# Reworking a nanobody against Ribonuclease 3

The target was Ribonuclease 3 from a Myxococcales bacterium: MSKDLDGFERALGYDFRERALLEEALTHRSFANEARDAAVRDNERLEFLGDSVLGMIVSELLSDAFPSADEGELTRRRADIVCEASLAEVARELAIGEALRIGRGEEQTGGRSKPRLLACALEAVIGGAYRDTGFDACVGIVRRLFGDRLAGATPGSDDHKSRLQELVQSRGGSPPTYRVLGHRGPDHARVYEVHVRAGQGVEGTGEGRSKIEAEQAAARMALDALEARAGDGVERGT

The starting nanobody, numbered sequentially along its chain: DVQLQASGGGSVQAGGSLRLSCVASQNIDDDYALGWYRQVPGSQRERVALIFANLTFYAGSVEGRFTISRDNAKNSIYLQMNNLKPEDSAVYYCRAKLGTDYWGQGTQVTVSS

Structure prediction before any mutation:
């Protein structure tokens, strides 16, 4: 019982009336299999329900947002939002891995970080909220947690410019500045070179077939340089 | 290449209101995902509000107090902030995304108790 479930409910933006539903949603089968109490339930039935509830809510929101889109586009957008990778990212933002109950064997294999366990638990939490209070509560949860993904505004793992800006400004620095150093090649195969400078001596360069691609490459180099500096010593303390 | 210029920040007493504005250098239309984010030193940037097509989304901490809106004719995005609290103090950044992210330079909001 353990863990800070009140903190989890605050992050989720929903307070369970029946706390047992939240506990069940956060219980992986590996924990239930090791429990000596036969009344301990794993989250698989709540996951089954939550998968359908989440899919319905996302489908409705997409239909409302894109009244002229055909069903192929709506299906593609929904798949991007409810895929395992996307659900795992949302689950990480909620710190679901820390709240999960998993068995000792699963713990030893890094279960709290596995995308499948994280995604399934998130669906189970939605299923639990549905059982607890019903559909409208789930709509609120999904809108709050999936807004960026519904809007297509989620930073991808390759959005190095946004990651660099966030990191530098979290430390009180000015936003990074990008400068095109030049370009080469024929018009149909042009290669741009870009330099980025951020506060505290952070720099990078990159190339790409467009200015935007080159900027992302430059930002990646700057991020790599920041990680290398952190690994060289105790610079974090300053 | 879209440039965003944020403004409207400032100091205000708790319970007060502010309106942030963000002007884009090019036409922004309904295909853009437009938003406001905030960040305090030492923390990750937090999503505050988004507007996309005819949908709006808010962080739970600001729901009911903040309203995002857009004016495509003025290439502008707004954040109306009511009933401000000290924990709303941050640098606020506007964002426009159509494939590529564009970010404003930030505007400071300070709420004193």
């Amino acid at each position: 019982m353990s863990k800070d479930l009140d903190g989890f409910e605050r992050a989720l933006g929903y307070d369970f009336r029946e706390r047992a539903l939240l506990e069940e949603a956060l219980t992986h089968r590996s924990f239930a299999n090791e429990a000596r109490d036969a009344a301990v339930r794993d989250n698989e039935r709540l996951e089954f329900l939550g998968d359908s509830v989440l899919g319905m809510i996302v489908s409705e929101l997409l239909s409302d947002a894109f009244p002229s889109a055909d069903e192929g586009e709506l299906t593609r957008r929904r798949a991007d939002i409810v895929c395992e990778a996307s659900l795992a990212e949302v689950a990480r933002e909620l710190a679901i891995g820390e709240a999960l109950r998993i068995g000792r064997g699963e713990e030893q294999t890094g279960g709290r970080s596995k995308p499948r366990l994280l995604a399934c638990a998130l669906e189970a939490v939605i299923g639990g909220a549905y059982r607890d209070t019903g559909f409208d509560a789930c709509v609120g949860i999904v809108r709050r947690l999936f807004g960026d993904r519904l809007a297509g505004a989620t930073p991808g793992s390759d959005d190095h410019k946004s990651r660099l800006q966030e990191l530098v400004q979290s430390r009180g620095g000015s936003p990074p500045t990008y400068r095109v150093l030049g370009h080469r090649g024929p018009d149909h195969a042009r290669v741009y070179e870009v330099h980025v400078r951020a506060g505290q001596g952070v720099e990078g360069t990159g190339e790409g077939r467009s200015k935007i691609e080159a900027e992302q490459a430059a930002a990646r180099m700057a991020l790599d340089a920041l990680e290398a500096r952190a690994g060289d010593g105790v610079e974090r303390g300053t | 290449d879209v440039q965003l210029q944020a403004s409207g920040g400032g100091s205000v007493q708790a319970g007060g209101s502010l309106r942030l504005s963000c002007v884009a250098s090019q036409n922004i239309d309904d295909d853009y995902a437009l938003g406001w984010y905030r960040q305090v030193p030492g923390s990750q940037r937090e999503r505050v509000a988004l507007i996309f097509a005819n949908l709006t989304f808010y962080a739970g901490s600001v729901e009911g107090r903040f309203t995002i809106s857009r004016d495509n004719a003025k290439n502008s995005i707004y954040l109306q902030m009511n009933n401000l609290k000290p924990e709303d103090s941050a640098v606020y950044y506007c964002r426009a995304k159509l494939g590529t992210d564009y970010w404003g330079q930030g505007t400071q909001v300070t709420v004193s108790s």

Every structure and change in binding described here was computed, not measured.

## CDR2 and its surroundings

The first swap was F57I, in the binder's CDR2 loop. The starting design had no reliable pose, so Phe57 had no known partners. The change was predicted to hurt binding and was dropped. The variant's pose was equally uncertain, leaving no contacts to explain why.

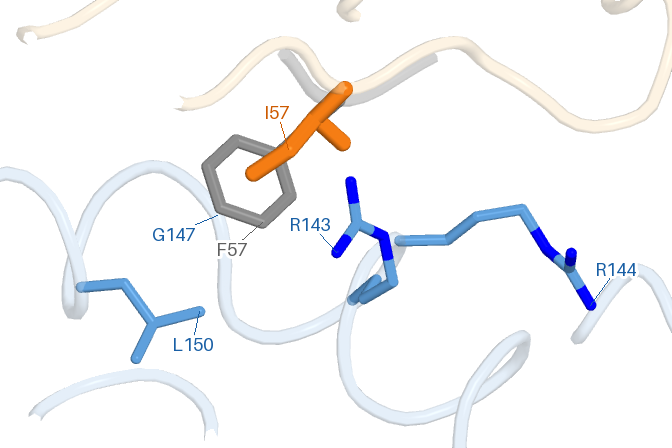
F57I near Arg143, Arg144, Gly147 and Leu150, with the old side chain gray, the new one orange and target residues blue. Here and below, any dashes link polar atoms that lie close in one sampled model; only those that persist from model to model count as bonds in the text.

A53R replaced an alanine in the same loop, also without known partners. This variant was predicted to bind more tightly and became the baseline. A credible pose emerged, with Arg53 resting on the target's Ala65 and Phe66. Arginine's long hydrocarbon stem probably covered nonpolar surface beyond alanine's reach.

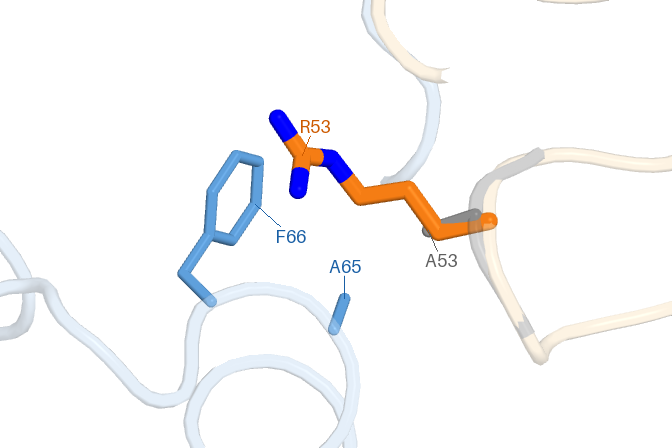
A53R beside the target's Ala65 and Phe66.

R53K exchanged that arginine, lying against Ala65 and Phe66, for lysine. The swap preserved predicted binding, and the baseline stayed. Lys53 still met Phe66, suggesting that another long, positive side chain could serve.

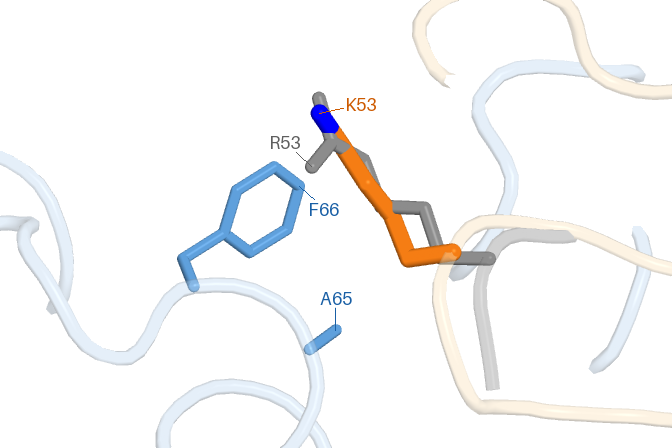
R53K with the target's Ala65 and Phe66.

L55Y altered a CDR2 leucine nestled against Leu61 and Ala65 on a target helix. Predicted affinity sank far below the baseline, and no dependable pose remained. Tyrosine's ring may have been too bulky for the spot.

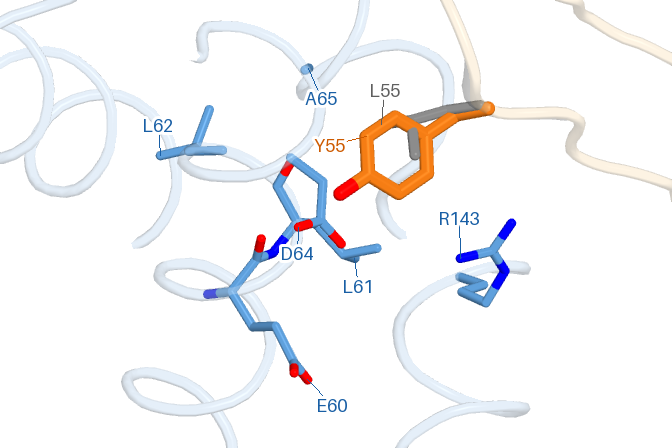
L55Y laid onto the earlier pose, near the target's Leu61, Asp64, Ala65 and Arg143.

R53D reversed the charge of the side chain covering Ala65 and Phe66. Modelled binding deteriorated sharply, and the pose became uncertain. Aspartate is short and negative, probably a poor fit for a nonpolar patch beside the target's Asp64.

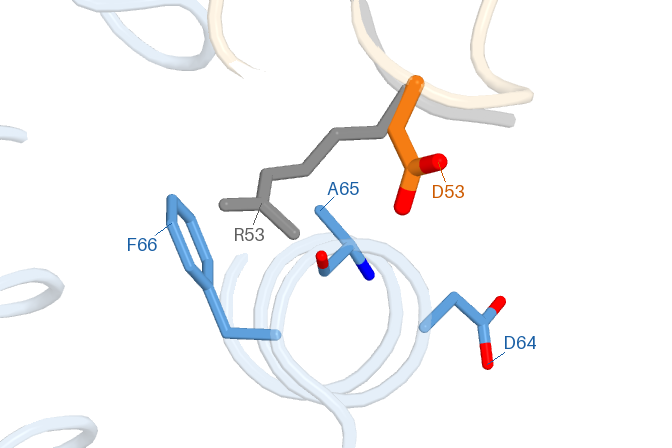
R53D laid onto the earlier pose, by the target's Asp64, Ala65 and Phe66.

N54S shortened a CDR2 residue that hydrogen-bonded to the backbone of the target's Asp64. The change helped predicted binding and joined A53R in the baseline. Ser54 made the same bond, so the contacts did not explain the gain, though a smaller side chain may have fitted more easily.

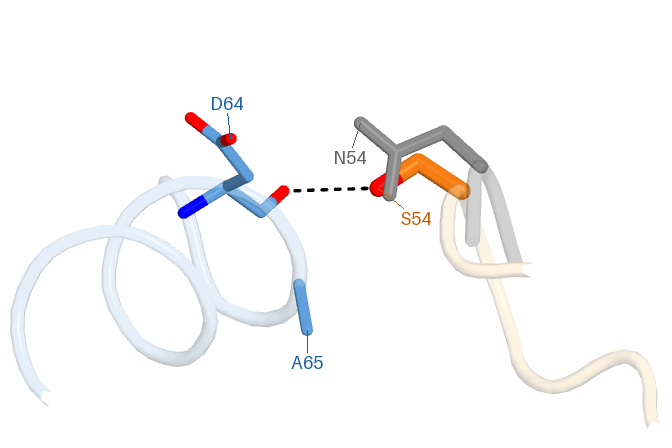
N54S next to the target's Asp64 and Ala65.

L50V trimmed a CDR2 leucine that sat against the target's Ala151 and Ala153. The variant was predicted to bind far less tightly. Val50 only grazed Asp148 and Ala151, and a new salt bridge from the binder's Lys97 to the target's Asp159 did not compensate. Leucine's extra reach probably mattered against such small partners.

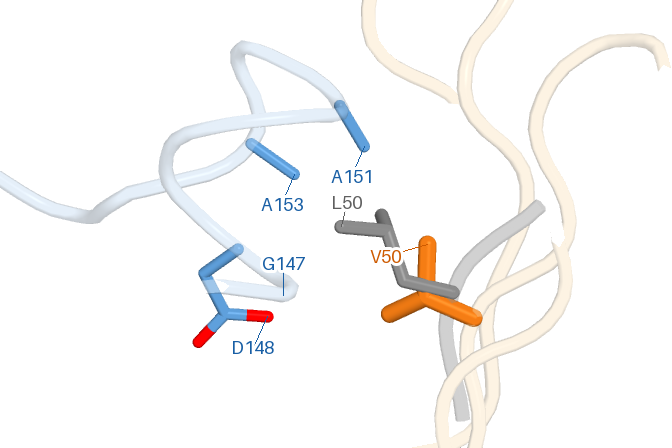
L50V among the target's Gly147, Asp148, Ala151 and Ala153.

L55D put an acid in place of the leucine touching the target's Leu61 and Ala65. It greatly loosened computed binding and left no trustworthy pose. Burying a charge against nonpolar side chains was probably too costly.

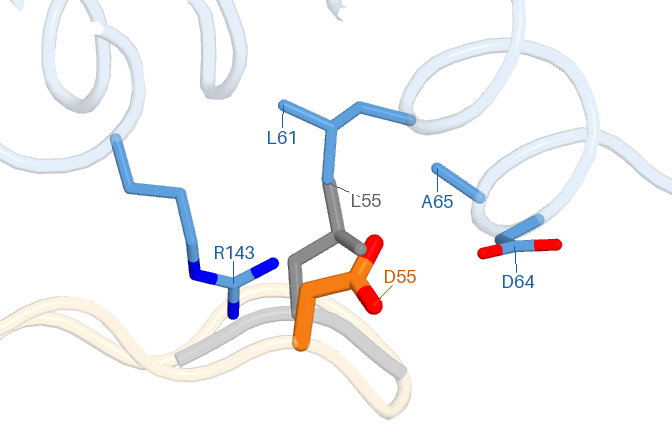
L55D laid onto the earlier pose, near the target's Leu61, Asp64, Ala65 and Arg143.

L55S offered the same Leu61 and Ala65 a small, uncharged partner instead of leucine. Predicted affinity fell well below the baseline, again without a settled pose. With tyrosine, aspartate and serine all faring badly, the site seemed to need both leucine's size and its greasiness.

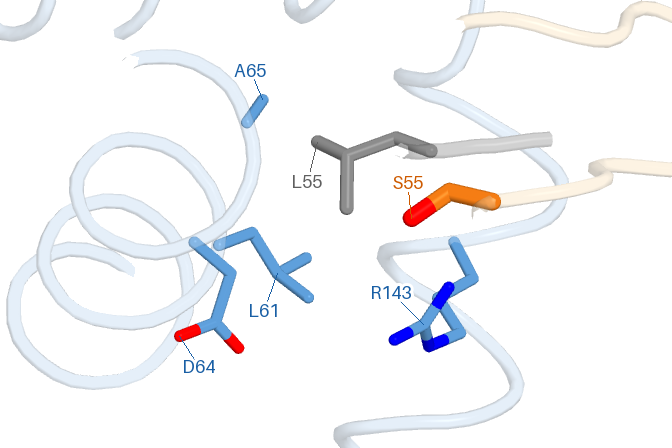
L55S with the target's Leu61, Asp64, Ala65 and Arg143.

## CDR3 and the target around Asp159

Y102F removed the hydroxyl from a CDR3 tyrosine that just brushed the target's Ile212. Predicted binding persisted essentially unchanged, and Tyr102 stayed. Phe102 made no lasting target contact, so the hydroxyl apparently contributed little.

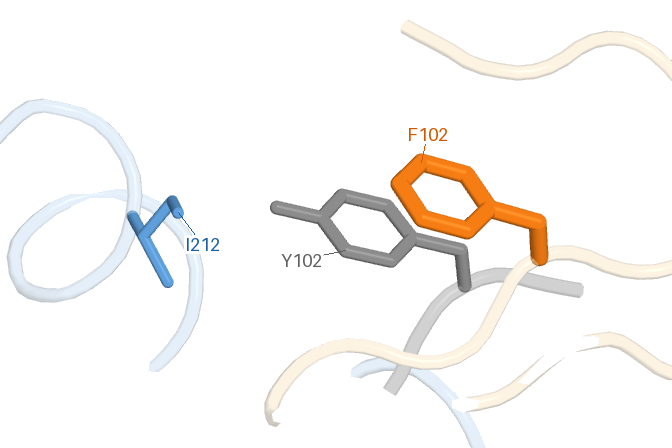
Y102F near the target's Ile212.

D101N neutralized a CDR3 aspartate pressed against the like-charged Asp159 in a target loop. The change hurt modelled binding. Asn101 did hydrogen-bond to Asp159, but the binder's Leu50 and Arg95 both lost their hold on the target's Ala153. Those losses may have outweighed the relief from repulsion.

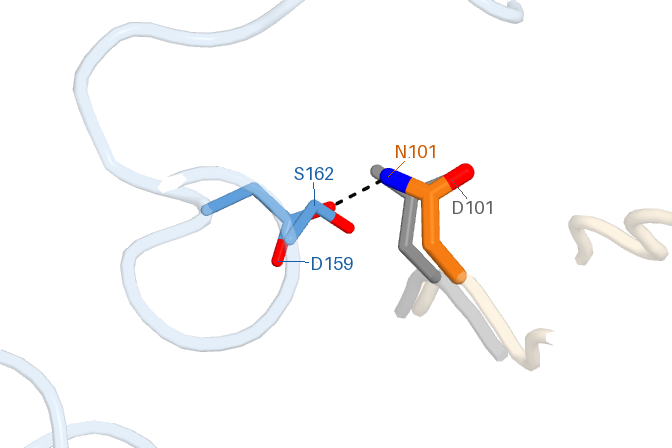
D101N beside the target's Asp159 and Ser162.

D101G removed that Asp159-facing side chain altogether. The variant was predicted to bind more tightly and became the baseline, keeping A53R and N54S. Gly101 hydrogen-bonded to Asp159 through its backbone. The binder's Arg95 and Trp103 gained hydrogen bonds to the target's Ser162, and its Asp1 formed a salt bridge with Lys161, while framework hydrogen bonds to the target's Glu166 and Ser170 disappeared.

Since asparagine had also removed the charge, glycine's advantage probably involved its small size or flexibility, which could let the backbone approach Asp159.

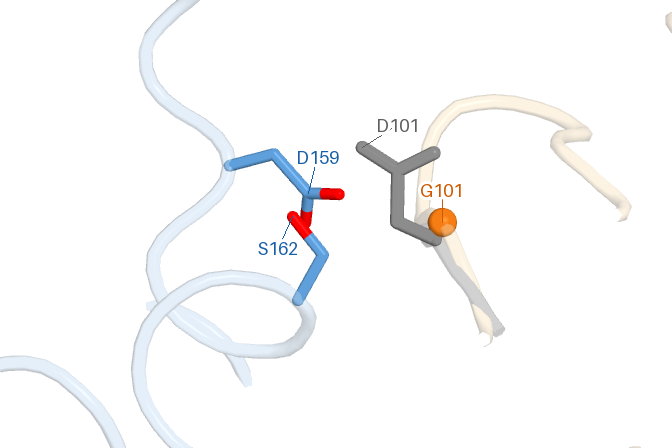
D101G by the target's Asp159 and Ser162, with the old binder laid onto the new pose.

T100R lengthened a CDR3 residue that hydrogen-bonded to the target's Gln216. The swap loosened predicted binding. Arg100 bonded to and leaned on Gln165 instead, and the pose shifted, separating the binder's Asp1 from Lys161 and its Ala33 from Ala151. Accommodating the larger side chain probably cost more than it earned.

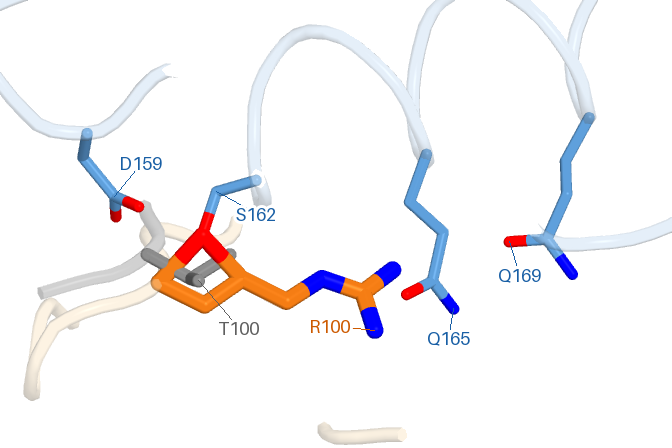
T100R near the target's Asp159, Ser162, Gln165 and Gln169, with the old binder laid onto the new pose.

Y102P replaced the tyrosine that, in this baseline, lightly touched the target's Gln165. Computed affinity dropped far below the baseline. Pro102 found no stable partner, and the binder moved. Its Lys97 gained contact with Asp148, but its Leu50 left Ala151 and Ala153, and its Arg45 left Glu166. Because phenylalanine had been tolerated earlier, proline probably distorted the loop or removed a ring that supported it.

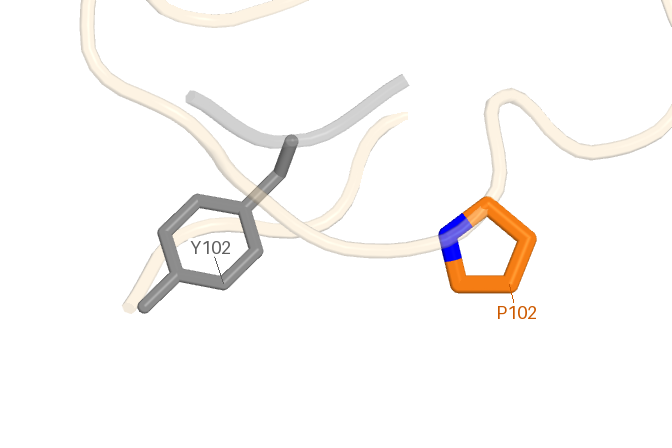
Y102P with the old binder laid onto the new pose and no target residue close enough to draw.

## CDR2 and the Ala65 patch

R53V put a short, branched side chain where arginine lay across the target's Ala65 and Phe66. Predicted binding deteriorated. Val53 merely skimmed Ala65, while the binder's Ser54 lost its bond to Asp64 and its Trp103 stopped packing against Ser162. Nonpolar character alone was apparently insufficient without length or positive charge.

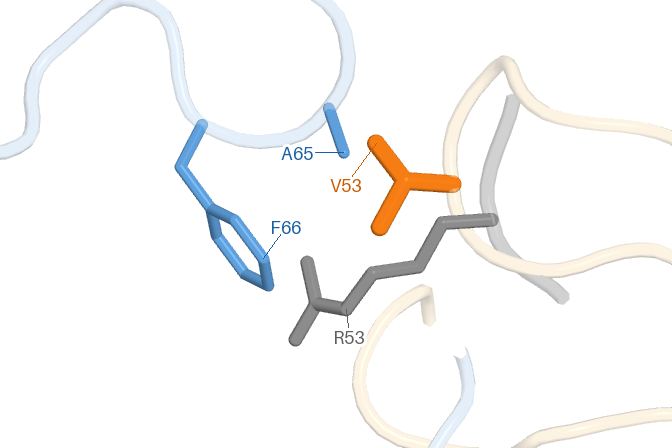
R53V beside the target's Ala65 and Phe66.

L55H swapped the leucine against the target's Leu61 and Ala65 for a polar ring. The change hurt predicted binding. His55 kept Ala65 but not Leu61. The binder's Phe52 gained Ala65 and its Ala33 moved from Ala151 to Asp148, while Leu50 lost both its alanine partners. Histidine probably offered some packing but fitted less well than leucine.

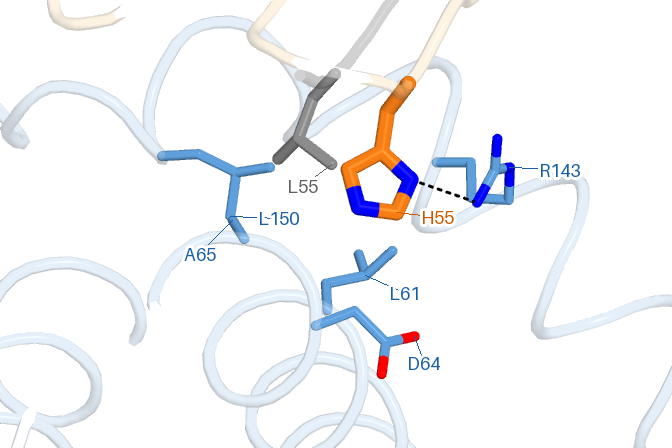
L55H among the target's Leu61, Asp64, Ala65, Arg143 and Leu150.

R53K was tried again on the newer baseline, where Arg53 still covered the target's Ala65 and Phe66. The variant was predicted to bind about as tightly, and arginine stayed. Lys53 reached both residues, again suggesting that the two long, basic side chains were interchangeable.

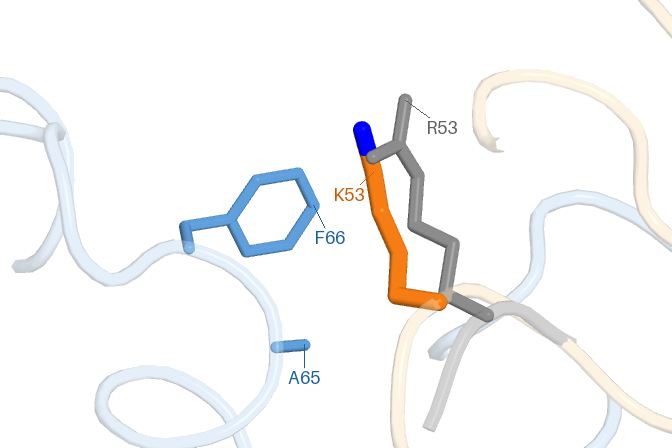
R53K on the newer baseline, with the target's Ala65 and Phe66.

## The whole interface

The best design carried A53R, N54S and D101G. Its predicted binding was far better than the start's, with moderate confidence in the modelled interface.

Its sequence was: DVQLQASGGGSVQAGGSLRLSCVASQNIDDDYALGWYRQVPGSQRERVALIFRSLTFYAGSVEGRFTISRDNAKNSIYLQMNNLKPEDSAVYYCRAKLGTGYWGQGTQVTVSS

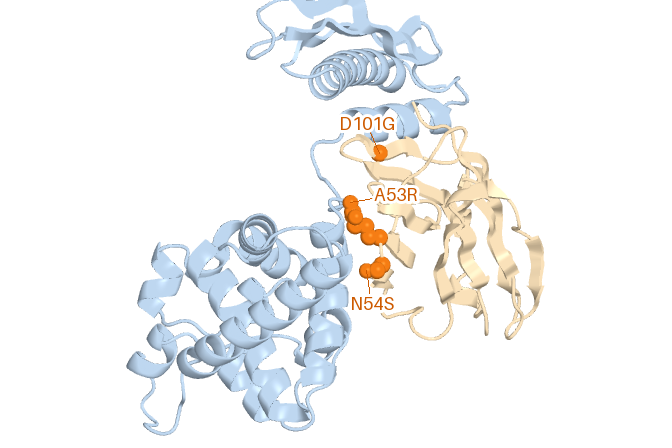
The final complex, with the target pale blue, the binder pale orange and the changed side chains as orange spheres.

The predictions favored a binder whose CDR2 covered the target's nonpolar patches: Leu55 on Leu61 and Ala65, Leu50 on Ala151 and Ala153, and a long, basic residue at 53 across Ala65 and Phe66. Serine was preferred to asparagine at 54 for bonding to the Asp64 backbone. The binder's Phe57 lay against Arg143, Gly147 and Leu150, though its only replacement was tested before a reliable pose existed.

In CDR3, they favored glycine at 101 beside the target's Asp159, threonine at 100 bonding to Gln216, and an aromatic ring at 102. The binder's Trp103 lay along Ser162, Gln165 and Glu166, and salt bridges linked its Asp1, Arg47 and Glu63 to the target's Lys161, Asp148 and Arg144, but these positions were never varied.

The predictions argued against shortening Leu50, short or acidic residues at 53, polar or bulky ones at 55, isoleucine at 57, arginine at 100, aspartate or asparagine at 101, and proline at 102.